The target was ribosome hibernation promoting factor from Betaproteobacteria.

Target sequence: MKIIIHGHHLEVTAAIKAHLNDKLELIKKHFHEIIQINVSLLVDKTQEKEHRQTAELSIHILGKDLFSQAHHQDLYLAIDAAVQKLDKQILKLKERTKNHHLPLHPKHKLDNFAGLNL

Starting nanobody, numbered sequentially along its chain: DVQLVESGGGLVQAGGSLRLSCAASGFTLSKYFVYWGRQAPGKGREWVSGILSLSNKPYYADSVKGRFTISRDNAKNTLYLQMNNLKPEDTALYYCARLTDGDDDGDYWGQGTQVTVSS

A model of the two together, with the target as the first chain:
């Protein structure tokens, strides 16, 4: 699994990379076919304290693009929330595929979606 | 209060074009992941197009690639969807939505604007 990290107005330190690797390894265990995860991180001091830190994730799996985002006062907490939201989407996608009616083996082709309410 | 108000729908013949608008209030559009979805009669909601807030990268469903273009106007806090070469299969209620922040599972979305493509 490849993790691509972009910092917007912040330095992506070794500590940030290590934290991301640890959190994203849990996602990889749920769905090992993940090739790449894109991460964008932002600090925006013009925002209220609780929204100054942003983590935004995107992934392509099963022919779909999945996205998550979180704002927080602390970057590590923003990362944790965004990763947790992405993990929920992956688990929902896995459960829909696993629990889909068992046809005579056509692979279900899903459109791209964002959010957990599709 | 977060509000999303869609407009620009209508009846159009196949091969025609429409431009949808989504006016956002209660948040800064450019700081959140905001996207277009649609729902055809008797079908579930389908993701159509979104634009990443930080990278500004547009994404499209395979069914609309090359025909639809997403854009935004940050000064007007408005998201757009230019729809070209419309097909009857594009007939749906089109809505814009904002991905929820934090632990909430629900997205914010508007009431939508109807697009009807006749053959």

All structures and effects on binding described here were predicted by a model, not measured in a laboratory.

## Round 1: L99V

L99V, in the binder's CDR3 loop, left the design about as likely to bind, by the model. Leu99 had rested against target Ser68 and Lys85, whereas the shorter valine met Gln69. The pose shifted, and binder Phe33, Gly102 and Asp103 picked up contacts that may have offset the loss. The starting design remained the current lead.

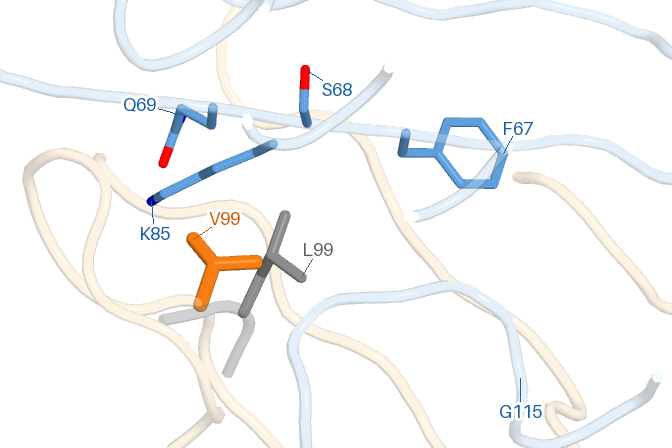
L99V beside target Phe67, Ser68, Gln69 and Lys85, with the old side chain gray, the new one orange and target residues blue. Here and below, any dashes link polar atoms that lie close in one sampled model; a bond that most other predictions lack is treated as absent in the text.

## Round 2: Y32R/S53T/L54V

Y32R/S53T/L54V came out behind in the prediction. In the current lead, Tyr32 lay against target His71, Ser53 hydrogen-bonded to target Glu56 and Gln69, and Leu54 covered target His8, Ser40, Leu42 and Glu56. Valine may have been too short for that patch, but the variant could not be placed reliably, and no edit could be singled out.

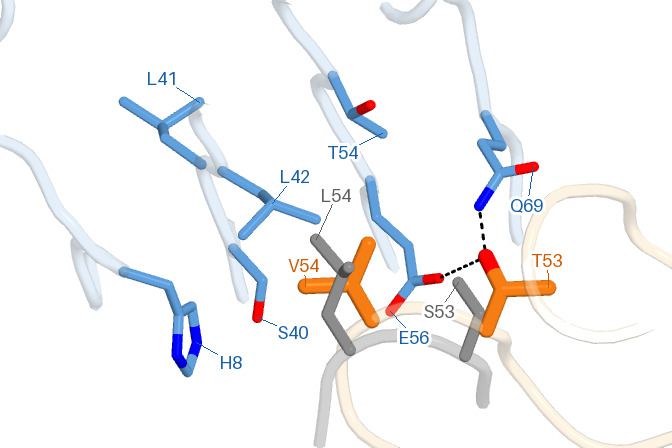
L54V and S53T with target His8, Ser40, Leu42, Glu56 and Gln69.

## Round 3: Y32N/F33N/D105S

With Y32N/F33N/D105S, the nanobody was less likely to bind, by the model. The edits removed the CDR1 rings that had leaned on target His71 and Phe67, along with the charge that had paired binder Asp105 with target Lys88. No dependable pose emerged, perhaps because small polar side chains could replace neither aromatic surface nor a salt bridge.

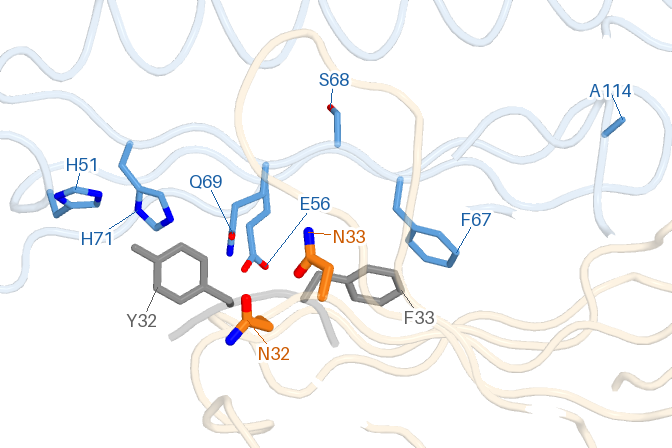
F33N and Y32N near target Phe67, Gln69 and His71.

## Round 4: G106E

G106E finished about level with the current lead in the prediction and was not kept. Binder Gly106 had only grazed target Asn117, and the glutamate merely brushed target Lys109, forming no salt bridge. In the shifted pose, binder Asp103 gained a hydrogen bond to target Gln84 without evident benefit.

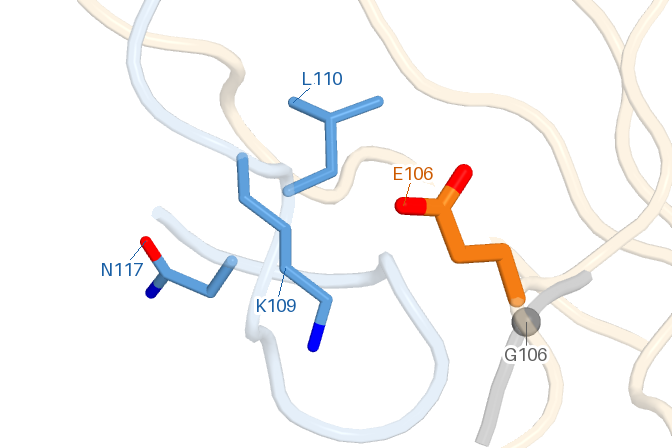
G106E with target Lys109, Leu110 and Asn117.

## Round 5: K31P/Y59R/G102F

The prediction put K31P/Y59R/G102F behind the current lead. Binder Lys31 had formed a salt bridge with target Asp44 and backbone hydrogen bonds to Gln69 and His71. Binder Tyr59 had lain against target Asp65 and Phe67, while Gly102 hardly reached the target. Proline lacks both lysine's charge and a backbone NH, a plausible cost, but the variant's placement was too uncertain to show the cause.

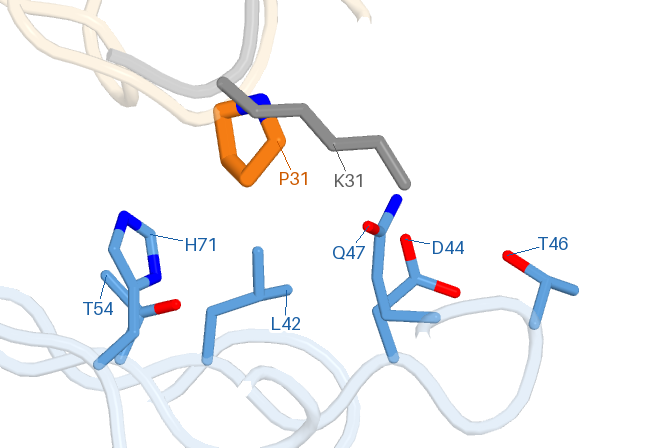
K31P among target Asp44, Gln47 and His71.

## Round 6: D103E/D105R

D103E/D105R made binding less likely, by the model. Both binder aspartates had been near target Lys88, Asp103 only skimming it and Asp105 forming a salt bridge. Arginine would bring a positive charge toward that helix lysine, so repulsion was a reasonable inference, although there was no trustworthy pose to check it against.

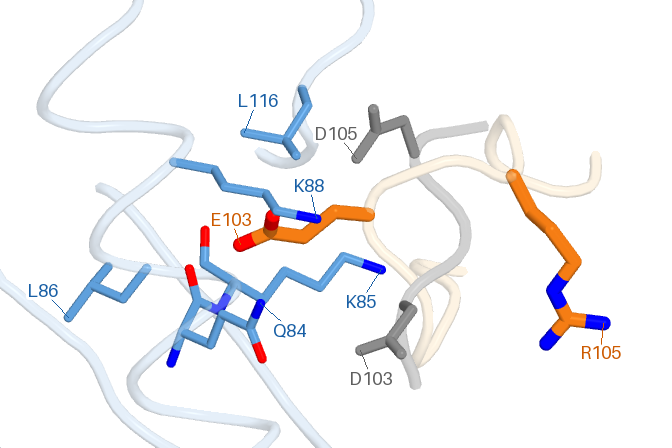
D103E and D105R, laid onto the earlier design's pose, near target Gln84, Lys85 and Lys88.

## Round 7: F33Y/Y59R

F33Y/Y59R fell behind in the prediction. Binder Phe33 and Tyr59 had both pressed against target Phe67, and the variant found no convincing position. Adding a hydroxyl to one ring and replacing the other with a charged chain may have made the site too polar for that phenylalanine. Y59R had also appeared in round 5, but never alone.

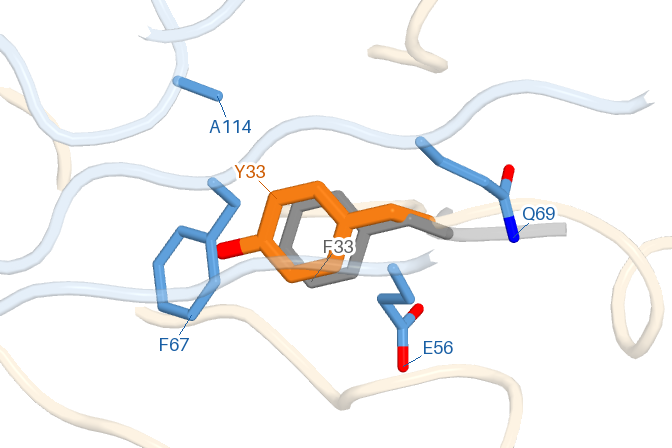
F33Y beside target Glu56, Phe67 and Gln69.

## Round 8: Y35I/L52K/S53N

The model rated Y35I/L52K/S53N less likely to bind. Binder Tyr35 had made no consistent contact, but Leu52 had touched target Glu56 and Phe67, and binder Ser53 had hydrogen-bonded to that same glutamate. Lysine could in principle pair with it, yet the pose was unresolved. The longer side chains may have disturbed the close fit around the serine.

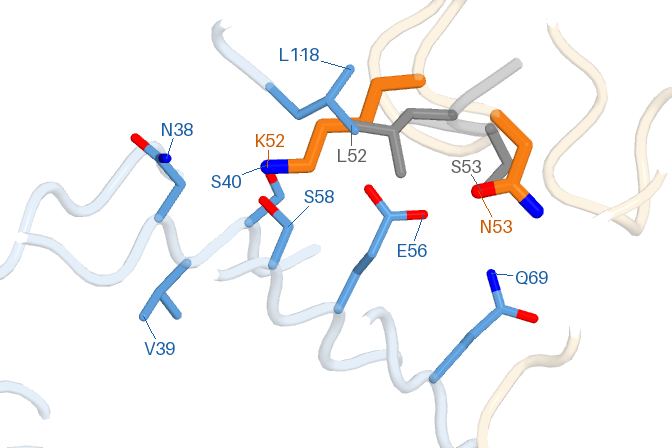
L52K and S53N near target Ser40, Glu56, Ser58 and Gln69.

## Round 9: L54I

L54I came out ahead in the prediction and became the current lead. This CDR2 isoleucine kept leucine's contacts with target His8, Ser40, Leu42 and Glu56, including the backbone hydrogen bond to Glu56, and also reached target Thr54 as the pose shifted. The two side chains are equal in size, so branching nearer the backbone probably suited the shape of these strands.

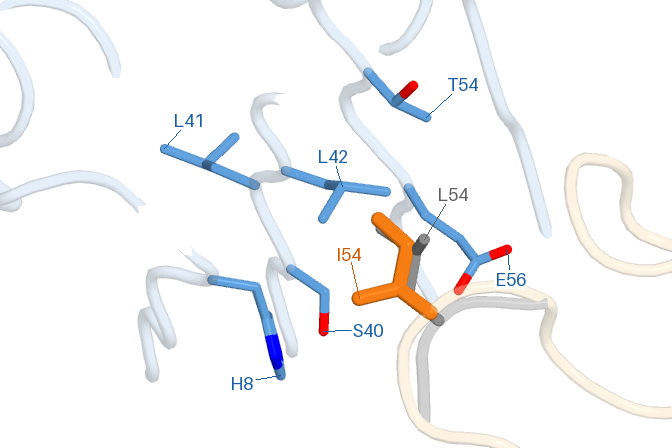
L54I against target His8, Ser40, Leu42, Thr54 and Glu56.

## Round 10: Y32S/D107T

Y32S/D107T was far less likely to bind than the current lead, by the model. Serine removed the ring that had met target His71, and threonine removed a negative charge at the fringe of target Lys85. Either loss could have mattered, and the model offered no reliable arrangement to distinguish them.

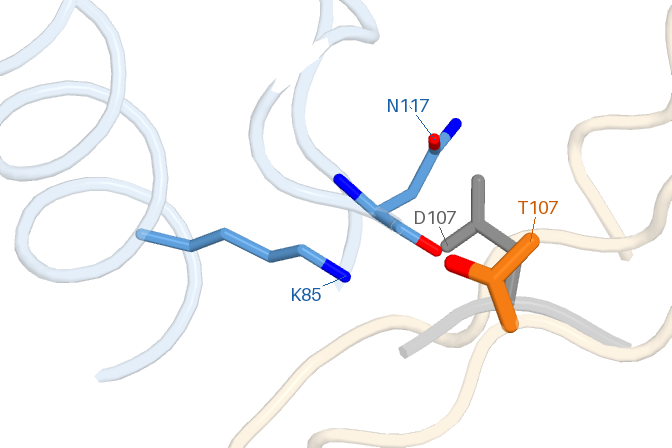
D107T, laid onto the earlier design's pose, with target Lys85 and Asn117.

## Round 11: K31R/T100G

K31R/T100G was more likely to bind, by the model, and both edits joined L54I in the current lead. Arg31 kept the salt bridge with target Asp44 and added hydrogen bonds to target Gln47 and the backbone of His51, as its broad guanidinium group allows. Gly100 gave up threonine's side-chain hydrogen bond to target Lys85 but retained the backbone one, and the pose shifted. Arginine's wider network or a more flexible CDR3 could have explained the gain.

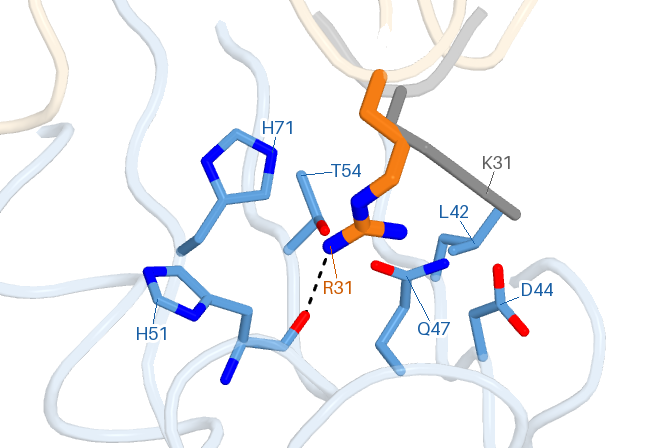
K31R with target Asp44, Gln47, His51 and His71.

## Round 12: F33Y/L52N/I54R

F33Y/L52N/I54R landed far behind in the prediction. Binder Phe33 and Leu52 had both met target Phe67, and Ile54 had occupied the patch around target Leu42. Every edit made a hydrophobic contact residue more polar, which may be why no credible pose formed, though their separate costs were unknown.

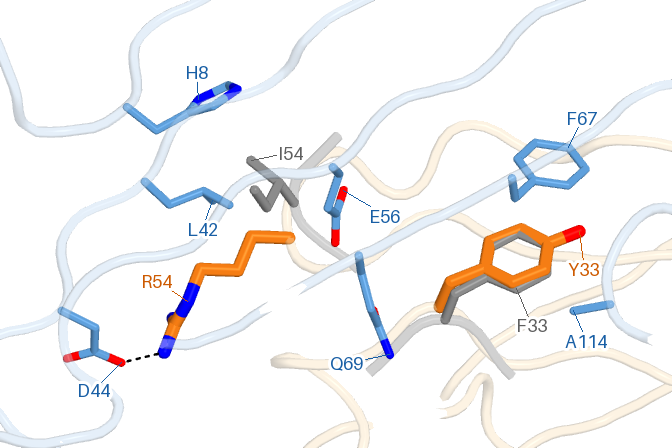
I54R and F33Y near target His8, Leu42, Glu56 and Phe67.

## Round 13: P58A/D101S

P58A/D101S made no clear difference in the prediction, so the current lead stood. Binder position 58 had no lasting contact before or after. Ser101 preserved aspartate's hydrogen bonds to the side chain and backbone of target His71 but lost its packing against Ala70 and His71, suggesting that the charge was dispensable. Elsewhere, gains and losses around target Gln69 and Lys85 appeared to balance.

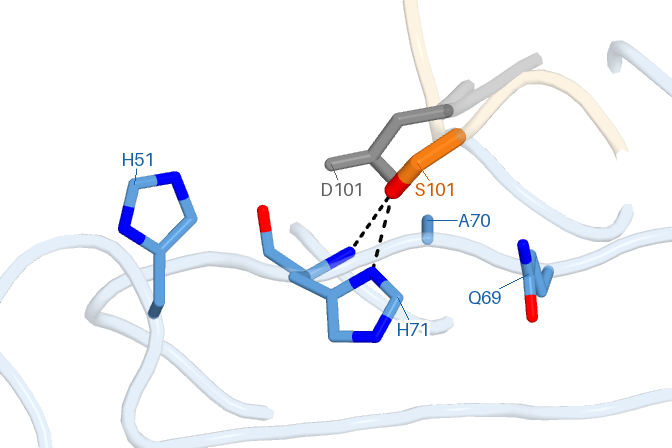
D101S beside target Gln69, Ala70 and His71.

## Round 14: D101S/G102P

By the model, D101S/G102P left the nanobody far less likely to bind. Pro102 settled against target Ala70 and Ala81 but lost glycine's backbone-to-backbone hydrogen bond with target Gln69. Ser101 no longer held target His71 and only grazed Lys85. Since D101S had been tolerated in round 13, proline was the likelier cause, its rigid ring and missing NH presumably distorting the loop.

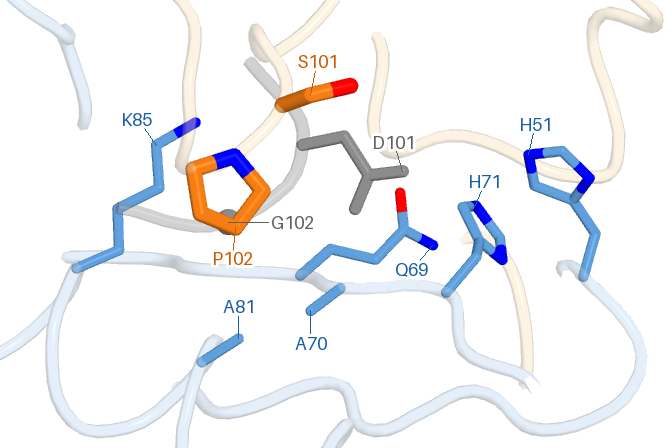
G102P and D101S with target Gln69, Ala70, His71, Ala81 and Lys85.

## Round 15: L99I/D104I/Y108F

L99I/D104I/Y108F came out behind the current lead in the prediction. Ile99 stayed against target Ser68 and Gln69 but lost leucine's reach to Phe67, Lys85 and Ala114. Phe108, lacking tyrosine's hydroxyl, lost its hydrogen bond and packing with target Lys109, and binder Arg31 and Asp101 also shed contacts. Ile104 made fuller contact with target Lys88, apparently too little to compensate.

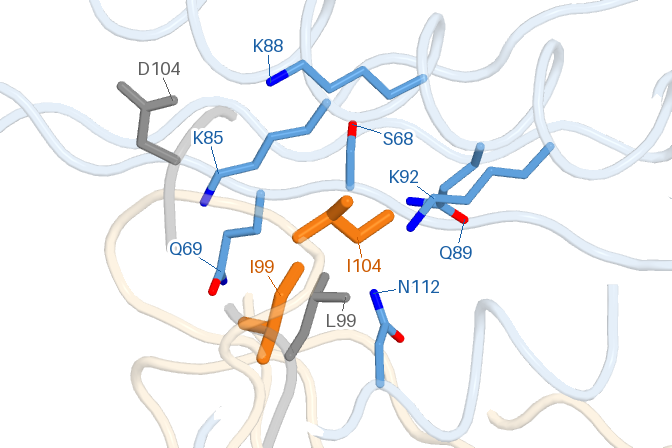
L99I and D104I near target Ser68, Gln69, Lys85 and Lys88.

## Round 16: V34M/L52A/D101S

The prediction placed V34M/L52A/D101S ahead, and all three edits were kept. Binder Met34, like the valine before it, made no steady contact. Ala52 withdrew from target Phe67 and only brushed Glu56, while Ser101 held its hydrogen bonds to target His71. Binder Tyr32 and Leu99 gained interactions with target Gln69 as binder Arg31 and Ser53 lost theirs. Much the same rearrangement had brought no benefit in round 13, so the contacts did not explain this gain.

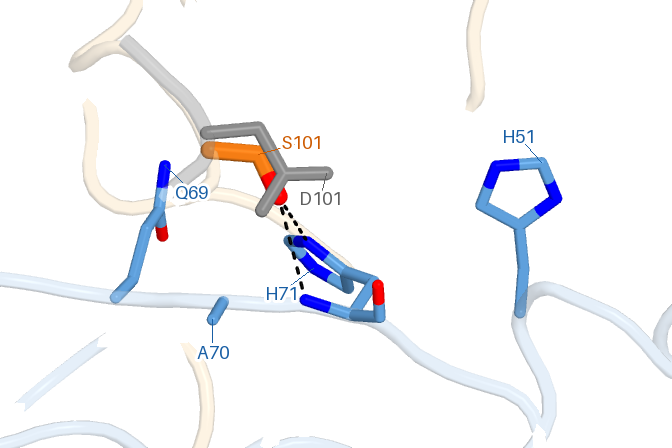
D101S with target His51, Gln69, Ala70 and His71.

## The final design and what the predictions favored

The round 16 design, carrying K31R/V34M/L52A/L54I/T100G/D101S, was the best overall. By the model, it was far more likely to bind than the start, and its interface was confidently predicted.

Final sequence: DVQLVESGGGLVQAGGSLRLSCAASGFTLSRYFMYWGRQAPGKGREWVSGIASISNKPYYADSVKGRFTISRDNAKNTLYLQMNNLKPEDTALYYCARLGSGDDDGDYWGQGTQVTVSS

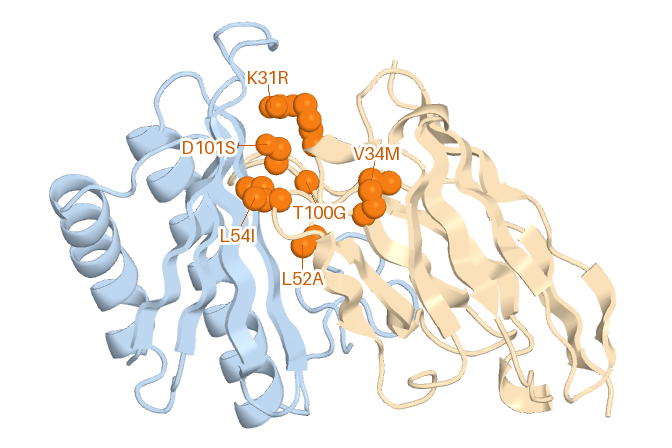
The final complex, with the target pale blue, the binder pale orange and side chains that differ from the start as orange spheres.

Along the target's strands, the predictions favored hydrophobic and aromatic side chains: isoleucine at binder position 54 for the patch around target Leu42, Phe33 and Tyr59 for target Phe67, Tyr32 for target Gln69 and His71, and Leu99 along target Phe67 to Gln69. Binder position 52 could be as small as alanine.

The favored polar contacts came from Arg31 reaching the target loop at Asp44, Ser53 bonding to target Glu56, and serine or aspartate at 101 bonding to target His71. Glycines at binder positions 100 and 102 offered their backbones to target Lys85, and an acidic CDR3 suited that lysine-bearing helix, with binder Asp103 finally pairing with target Lys88. Framework residues Arg45, Trp47, Tyr95 and Trp109 met the target's C-terminal tail but were never varied.

The predictions disfavored designs that removed the aromatic rings, put proline at binder position 31 or 102, placed larger polar or charged residues at 52 and 54, or stripped acidic residues from 104, 105 or 107. Those cautions all came from combined edits, and L54I was the only predicted gain traced to a single change.